# Changing a nanobody against the HTLV-1 RNase H domain

The target is the RNase H type-1 domain of the Gag-Pro-Pol polyprotein from human T-cell leukemia virus 1.

Target sequence: INTAPCLFSDGSTSRAAYILWDKQILSQRSFPLPPPHKSAQRAELLGLLHGLSSARSWRCLNIFLDSKYLYHYLRTLALGTFQGRSSQAPFQALLPRLLSRKVVYLHHVRSHTNLPDPISRLNALTDALLITPVL

Starting nanobody, numbered sequentially along the chain: QVQLVESGGGLVQAGGSLRLSCAASGFDFDLNAMAWYRQAPGKQRELVAAIDPFGDTYYADFVKGRFTISRGNAKNTVYLQMNSLSVEDTAVYYCATNDHRSDSAEYNYWGQGTQVTVSS

Computed backbone of the complex, before any changes:
Amino acid sequence: INTAPCLFSDGSTSRAAYILWDKQILSQRSFPLPPPHKSAQRAELLGLLHGLSSARSWRCLNIFLDSKYLYHYLRTLALGTFQGRSSQAPFQALLPRLLSRKVVYLHHVRSHTNLPDPISRLNALTDALLITPVL
Amino acid sequence: QVQLVESGGGLVQAGGSLRLSCAASGFDFDLNAMAWYRQAPGKQRELVAAIDPFGDTYYADFVKGRFTISRGNAKNTVYLQMNSLSVEDTAVYYCATNDHRSDSAEYNYWGQGTQVTVSS
Repeated sequence: INTAPCLFSDGSTSRAAYILWDKQILSQRSFPLPPPHKSAQRAELLGLLHGLSSARSWRCLNIFLDSKYLYHYLRTLALGTFQGRSSQAPFQALLPRLLSRKVVYLHHVRSHTNLPDPISRLNALTDALLITPVL
Repeated sequence: QVQLVESGGGLVQAGGSLRLSCAASGFDFDLNAMAWYRQAPGKQRELVAAIDPFGDTYYADFVKGRFTISRGNAKNTVYLQMNSLSVEDTAVYYCATNDHRSDSAEYNYWGQGTQVTVSS
């Protein structure tokens, strides 16, 4: 297990959430997404982007994603296979927020969370924030 | 702090066009939905149009294809192109966003507004 701090992201059809963790929870946020928002996948991307902005000073980090699509998208960015975009600003916002980092570790985690390990518990907490707002 | 400054309002003849602009600062504009509301004297504020960070749009039924919301992320600006204006469109138009600090899905930050007056 590397010692870099962790960012967890998740989203629903109506909310986005993230947790910043380094040995303890440093920040957790859940926020509603107003109309016309309706995509859980896009909500997780917004949660990730807000989390990256909040963790602007982190030179190295672990990113934990629930969405397979977003996980694979970030992998293609890391491999340098940056292909044409449909002019969607949040996807374009990923690259500068990732290129500013020294090291980024990407992890895909399942949202089904009966497992006792710390990563599974933090992912489950991030998912739970989509139901119960914290602030 | 969130700041929203509307411009582009004024007096226009019925059937004419106006383009409203809203300059935004104090938040990650690229990552937040933006909206236009309007309020005529003695009436409640009503949503006119909204656009999310991915470019998906919503329009109130009364717009009937006459207005177009758009965003210029390089300039942190949201626009409302208003065509085929009628007297019923006379109102103060407000730019709005959600700052993600409340539990409401509603837009909760507002500019000072810009007056649009349509003469017959």

All structures and binding effects here are model predictions, so experiments might show something different.

## Step 1: isoleucine in place of Asp52, threonine in place of Phe54, glutamine in place of Tyr107

Q: Is the binder likely to gain or lose affinity with these changes?

A: Likely to lose it, so the starting design stays. In CDR2, Phe54 originally nestles among target Arg42, Leu45, Leu46, Gln88, Pro90 and Phe91, while Asp52 meets target Pro36. The variant docks differently: both replacements meet target Arg121, and CDR3 position 107 lets go of target Pro34 and Pro35. Losing two aromatic rings may unseat the binder, though no change is tested alone.

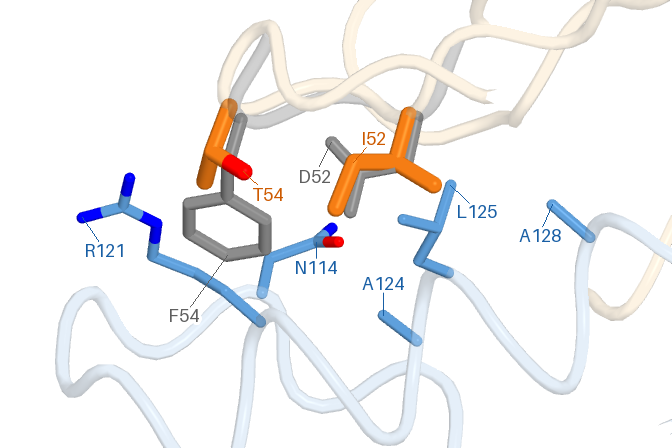
Threonine in place of Phe54 and isoleucine in place of Asp52 (old gray, new orange) near target Arg121, Ala124 and Leu125 (blue), with the old binder overlaid on the new pose. Dashes in these pictures mark polar contacts in a single prediction; a bond that most other predictions lack is treated as absent in the text.

## Step 2: aspartate in place of Ala105

Q: Would this CDR3 aspartate hurt the binder's grip?

A: No, predicted binding holds steady, and the change is not kept. Alanine grazes target Pro32, Pro34 and Pro35, whereas aspartate rests against Pro32. CDR1 gains polar contacts with target His50, Ser53 and Arg56, perhaps offset by binder Tyr107 losing its hydrogen bond.

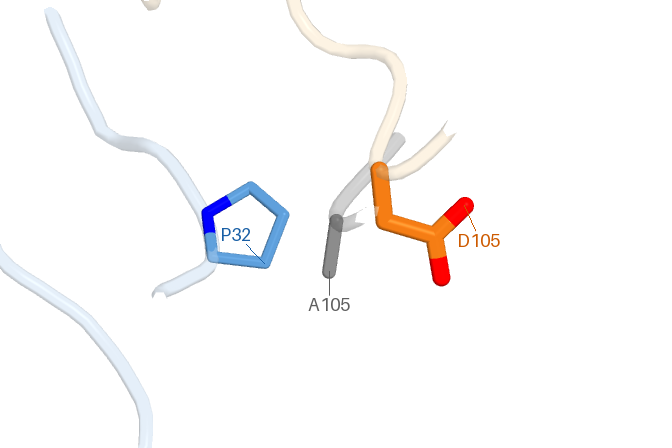
Aspartate in place of Ala105 near target Pro32, with the old binder overlaid on the new pose.

## Step 3: threonine in place of Ser104

Q: Which way, if any, does this CDR3 threonine move binding?

A: Upward: predicted binding improves, making this the best design so far. Threonine adds a methyl group, but both residues only brush target Pro32, so the contacts do not explain the gain.

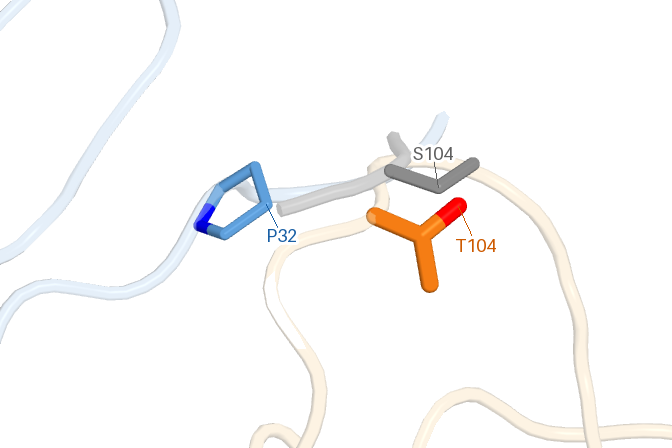
Threonine in place of Ser104 beside target Pro32.

## Step 4: tyrosine in place of Phe54, serine in place of Asn98, methionine in place of His100

Q: What do these changes do to affinity?

A: They reduce predicted affinity and are dropped. Tyr54 keeps phenylalanine's neighbors and adds hydrogen bonds to target Arg42 and Gln88. Position 98 trades target Pro34 for Pro32, and Met100 reaches beyond target Phe31 to a wider patch including Tyr18 and His50. However, the pose shifts, and binder Asp103 loses a salt bridge to target Arg15. New contacts may not repay the disruption elsewhere.

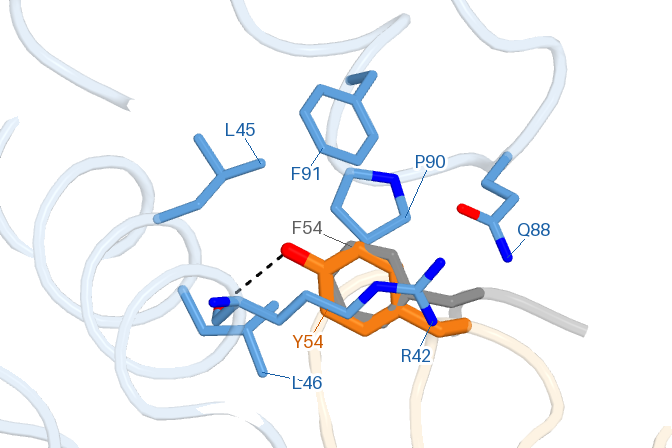
Tyrosine in place of Phe54 among target Arg42, Leu45, Leu46, Gln88, Pro90 and Phe91.

## Step 5: aspartate in place of Ala105, alongside Thr104

Q: Is this aspartate now likely to gain or lose affinity for the binder?

A: Likely to lose it, so alanine stays. Both side chains lie against target Pro32, which cannot complement a charge. The backbone hydrogen bond to target Arg29 passes from binder His100 to Arg101, bringing two positive charges close. That repulsion may explain the difference from step 2.

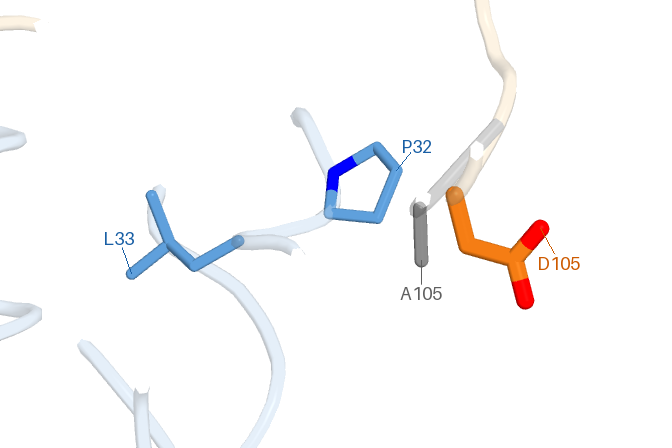
Aspartate in place of Ala105 near target Pro32 and Leu33.

## Step 6: leucine in place of Gly55, serine in place of Tyr58, aspartate in place of Ala105

Q: Would this combination weaken the binder's hold?

A: No, it is predicted to strengthen it, and all three changes enter the best design so far. In CDR2, Leu55 reaches target Ala89 where glycine had no lasting contact, and Ser58 settles against target Pro36, which tyrosine only skimmed. Asp105 lightly touches target Pro32 through Pro35.

In CDR1, Asp30 gains a salt bridge to target Arg97, and Leu31 a backbone hydrogen bond to target His50. The benefit may be indirect, and no single change can claim it.

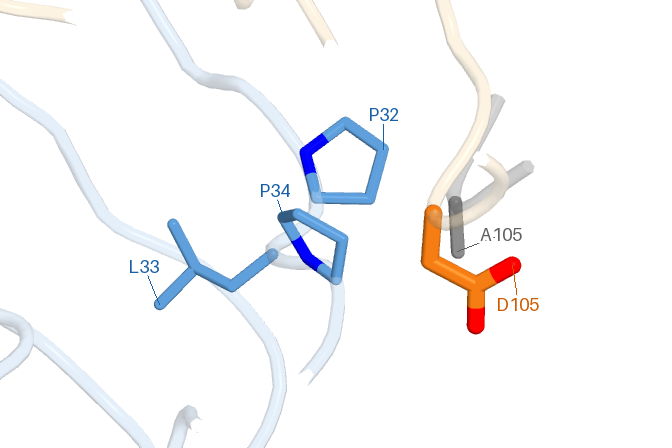
Aspartate in place of Ala105 beside target Pro32, Leu33 and Pro34.

## Step 7: alanine in place of Ser58, glycine in place of Ser102, proline in place of Asp105

Q: In which direction does binding go with these changes?

A: Neither, as modelled, so none is kept. Ala58 still meets target Pro36, suggesting that serine's hydroxyl is dispensable. Position 102 still grazes target Pro32, while proline at 105 sits more firmly against it than aspartate did.

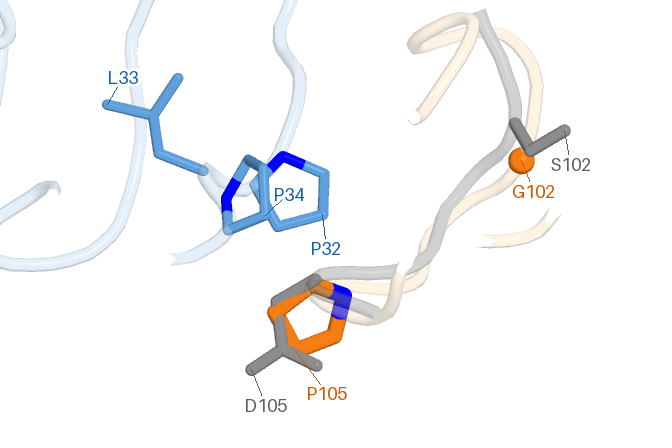
Proline in place of Asp105 and glycine in place of Ser102 near target Pro32, Leu33 and Pro34.

## Step 8: glutamate in place of Asp30

Q: What does a longer acid in CDR1 do to affinity?

A: It slightly reduces predicted affinity, so aspartate stays. Either acid forms the salt bridge with target Arg97. The extra length may nudge the loop, as neighboring Leu31 exchanges target Ser53 for Arg97, but that exchange also occurs in neutral variants.

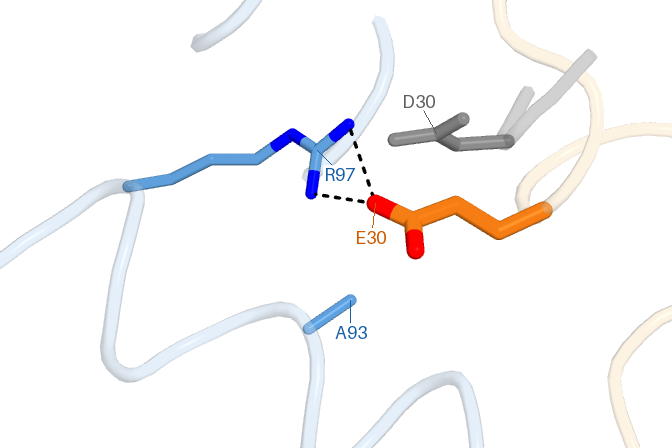
Glutamate in place of Asp30 near target Ala93 and Arg97.

## Step 9: glycine in place of His100

Q: Is affinity likely to rise or fall with this CDR3 glycine?

A: Likely to fall sharply, so histidine stays. Glycine preserves the backbone hydrogen bond to target Arg29 but gives up histidine's contacts with target Phe31, Pro34 and His50. The histidine ring probably fills space among these cyclic side chains, and glycine may also loosen the loop.

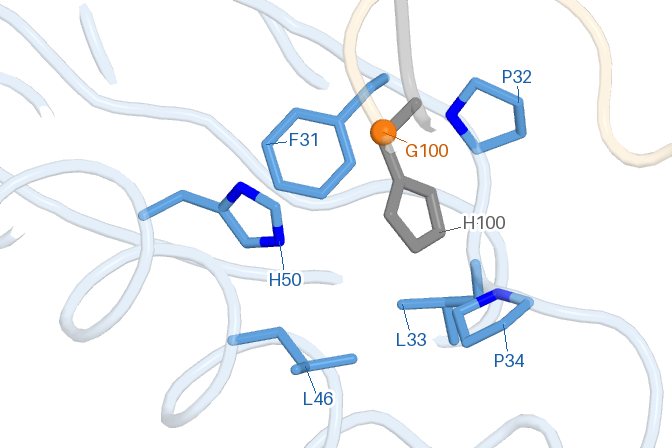
Glycine in place of His100 near target Phe31, Pro34 and His50.

## Step 10: phenylalanine in place of Tyr107

Q: Would removing this CDR3 hydroxyl hurt the binder's grip?

A: Yes, predicted binding weakens, and tyrosine stays. Phenylalanine lies against target Pro34 and Pro35 but cannot make tyrosine's hydrogen bond to the Pro35 backbone. Aromatic rings suit proline surfaces, yet here the hydroxyl appears to matter too.

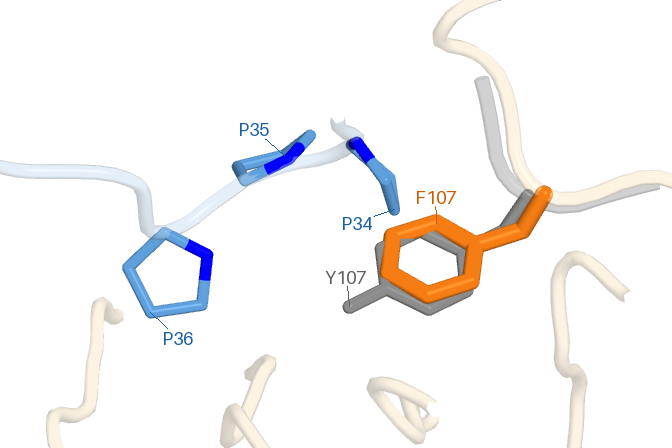
Phenylalanine in place of Tyr107 beside target Pro34, Pro35 and Pro36.

## Step 11: asparagine in place of Leu55

Q: Which way does this polar CDR2 residue move binding?

A: There is no clear predicted shift, and leucine stays. Asparagine gives up the contact with target Ala89, while binder Asp52 gains a salt bridge to target Arg42. Either these balance or leucine's contact contributes little.

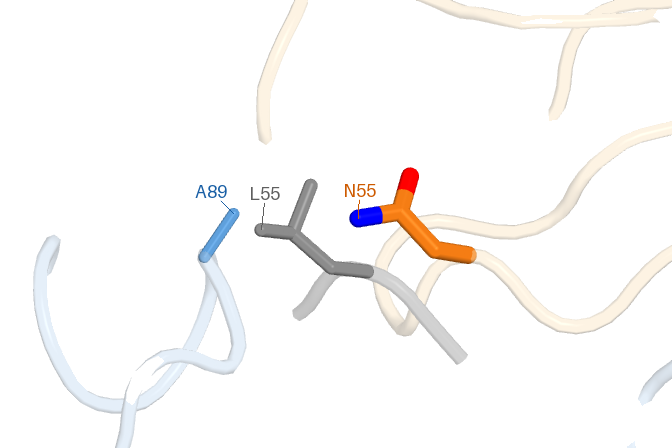
Asparagine in place of Leu55 near target Ala89.

## Step 12: methionine in place of Thr57

Q: What does this CDR2 methionine do to affinity?

A: It leaves predicted affinity about the same and is not kept. Threonine's backbone hydrogen bond to target Lys38 disappears, and methionine only brushes target Pro36, suggesting that the bond is not essential.

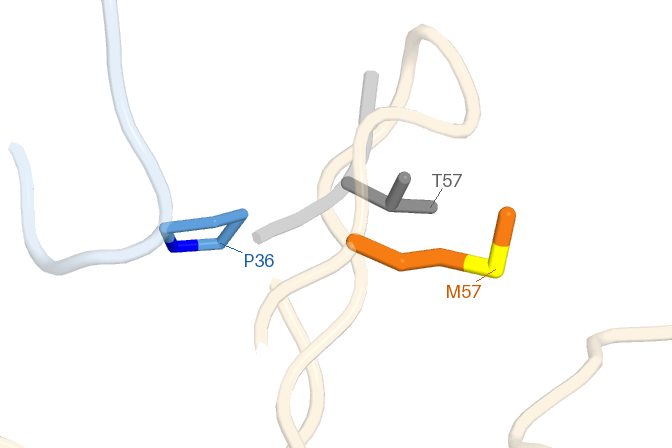
Methionine in place of Thr57 near target Pro36.

## Step 13: proline in place of Thr57, glycine in place of His100, glutamate in place of Asp103

Q: Is this variant likely to gain or lose affinity?

A: Likely to lose a great deal, so it is dropped. Pro57 keeps the backbone bond to target Lys38, and Glu103 keeps the salt bridge to target Arg15 while leaving Pro133. Gly100 again loses target Phe31, Pro34 and His50. Since glycine alone causes a large predicted loss in step 9, it is probably the main cause.

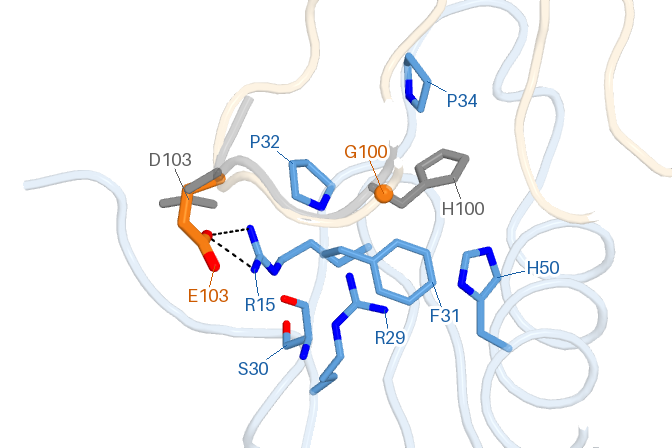
Glycine in place of His100 and glutamate in place of Asp103 near target Arg15, Arg29, Phe31, Pro34 and His50.

## Step 14: proline in place of Asp105

Q: Would this CDR3 proline alone loosen the binder's hold?

A: No, binding is expected to hold steady, and aspartate stays. Both residues skim target Pro32 through Pro35. As in step 7, this design seems not to need a charge there.

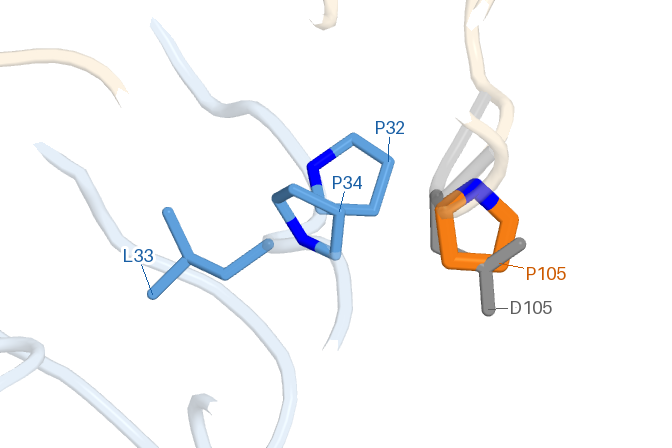
Proline in place of Asp105 beside target Pro32, Leu33 and Pro34.

## Step 15: tyrosine in place of Asn32

Q: In which direction, if any, does this CDR1 tyrosine take binding?

A: Upward: computed binding improves, giving a new best design so far. Asparagine has no stable partner, whereas tyrosine reaches His50 on a target helix, taking over that contact from binder His100. The larger aromatic side chain plausibly offers a good surface for the target's histidine ring.

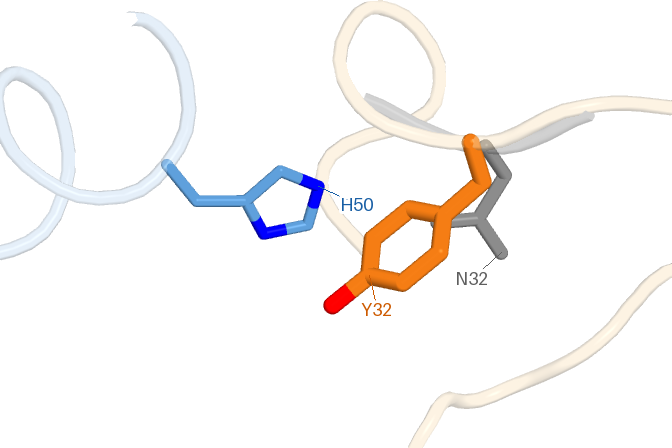
Tyrosine in place of Asn32 beside target His50.

## Step 16: tyrosine in place of Asp56, tryptophan in place of Ser58, valine in place of Thr104

Q: What do these more hydrophobic residues do to affinity?

A: They leave it about level in the prediction and are not kept. Asp56 touches target Lys38 and forms a salt bridge with Arg42, whereas tyrosine leans on Arg42 and Ala89. Trp58 meets target Pro36 as serine did, and position 104 still grazes target Pro32. Added nonpolar contact may merely offset the lost charge pair.

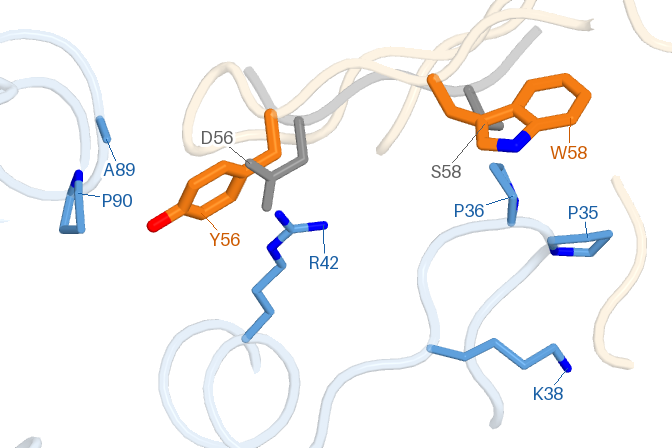
Tyrosine in place of Asp56 and tryptophan in place of Ser58 near target Pro36, Lys38, Arg42 and Ala89.

## Step 17: glutamine in place of Asp30

Q: Is a gain or loss of affinity likely with this CDR1 amide?

A: Likely neither, so aspartate stays. Glutamine replaces the salt bridge to target Arg97 with a hydrogen bond and also touches target Ala93. A neutral partner seems sufficient, and because glutamine is as long as glutamate, length alone cannot explain step 8.

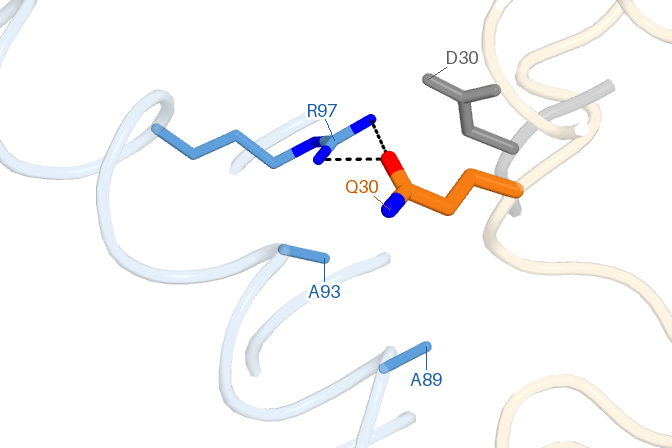
Glutamine in place of Asp30 near target Ala89, Ala93 and Arg97.

## The changes carried forward

The best design overall comes from step 15 and is predicted to bind far better than the start, with a confidently modelled interface. Its new residues are Tyr32, Leu55, Ser58, Thr104 and Asp105.

Final sequence: QVQLVESGGGLVQAGGSLRLSCAASGFDFDLYAMAWYRQAPGKQRELVAAIDPFLDTSYADFVKGRFTISRGNAKNTVYLQMNSLSVEDTAVYYCATNDHRSDTDEYNYWGQGTQVTVSS

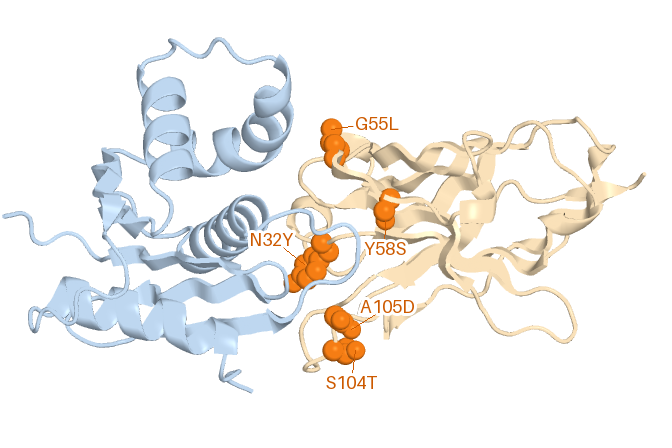
The final complex, with the target pale blue, the binder pale orange and the changed side chains as orange spheres.

## What this target wants from a binder

The predictions favor rings at several binder positions: histidine at 100 against target Phe31, tyrosine at 32 against target His50, and tyrosine at 107 against target Pro34, with its hydroxyl bonded to the Pro35 backbone. Binder Phe54 occupies the hydrophobic patch around target Leu45, Leu46, Leu49 and Pro90. Both variants that replace it fare worse, though each carries other changes.

Around this core, binder Asp28 and Asp30 pair with target Arg97, binder Asp56 with target Arg42, and binder Asp103 with target Arg15. Acids suit these sites, although the charges at 30 and 56 appear replaceable. Threonine is favored over serine at 104 for unclear reasons. Positions 55, 57, 58 and 105 tolerate variety, with the effect at 105 depending on the surrounding sequence.

The predictions argue against glycine at 100, removing the hydroxyl at 107 and, mildly, glutamate at 30. They also suggest avoiding changes that bring a positive charge near target Arg29 or add contacts at the expense of the established pose.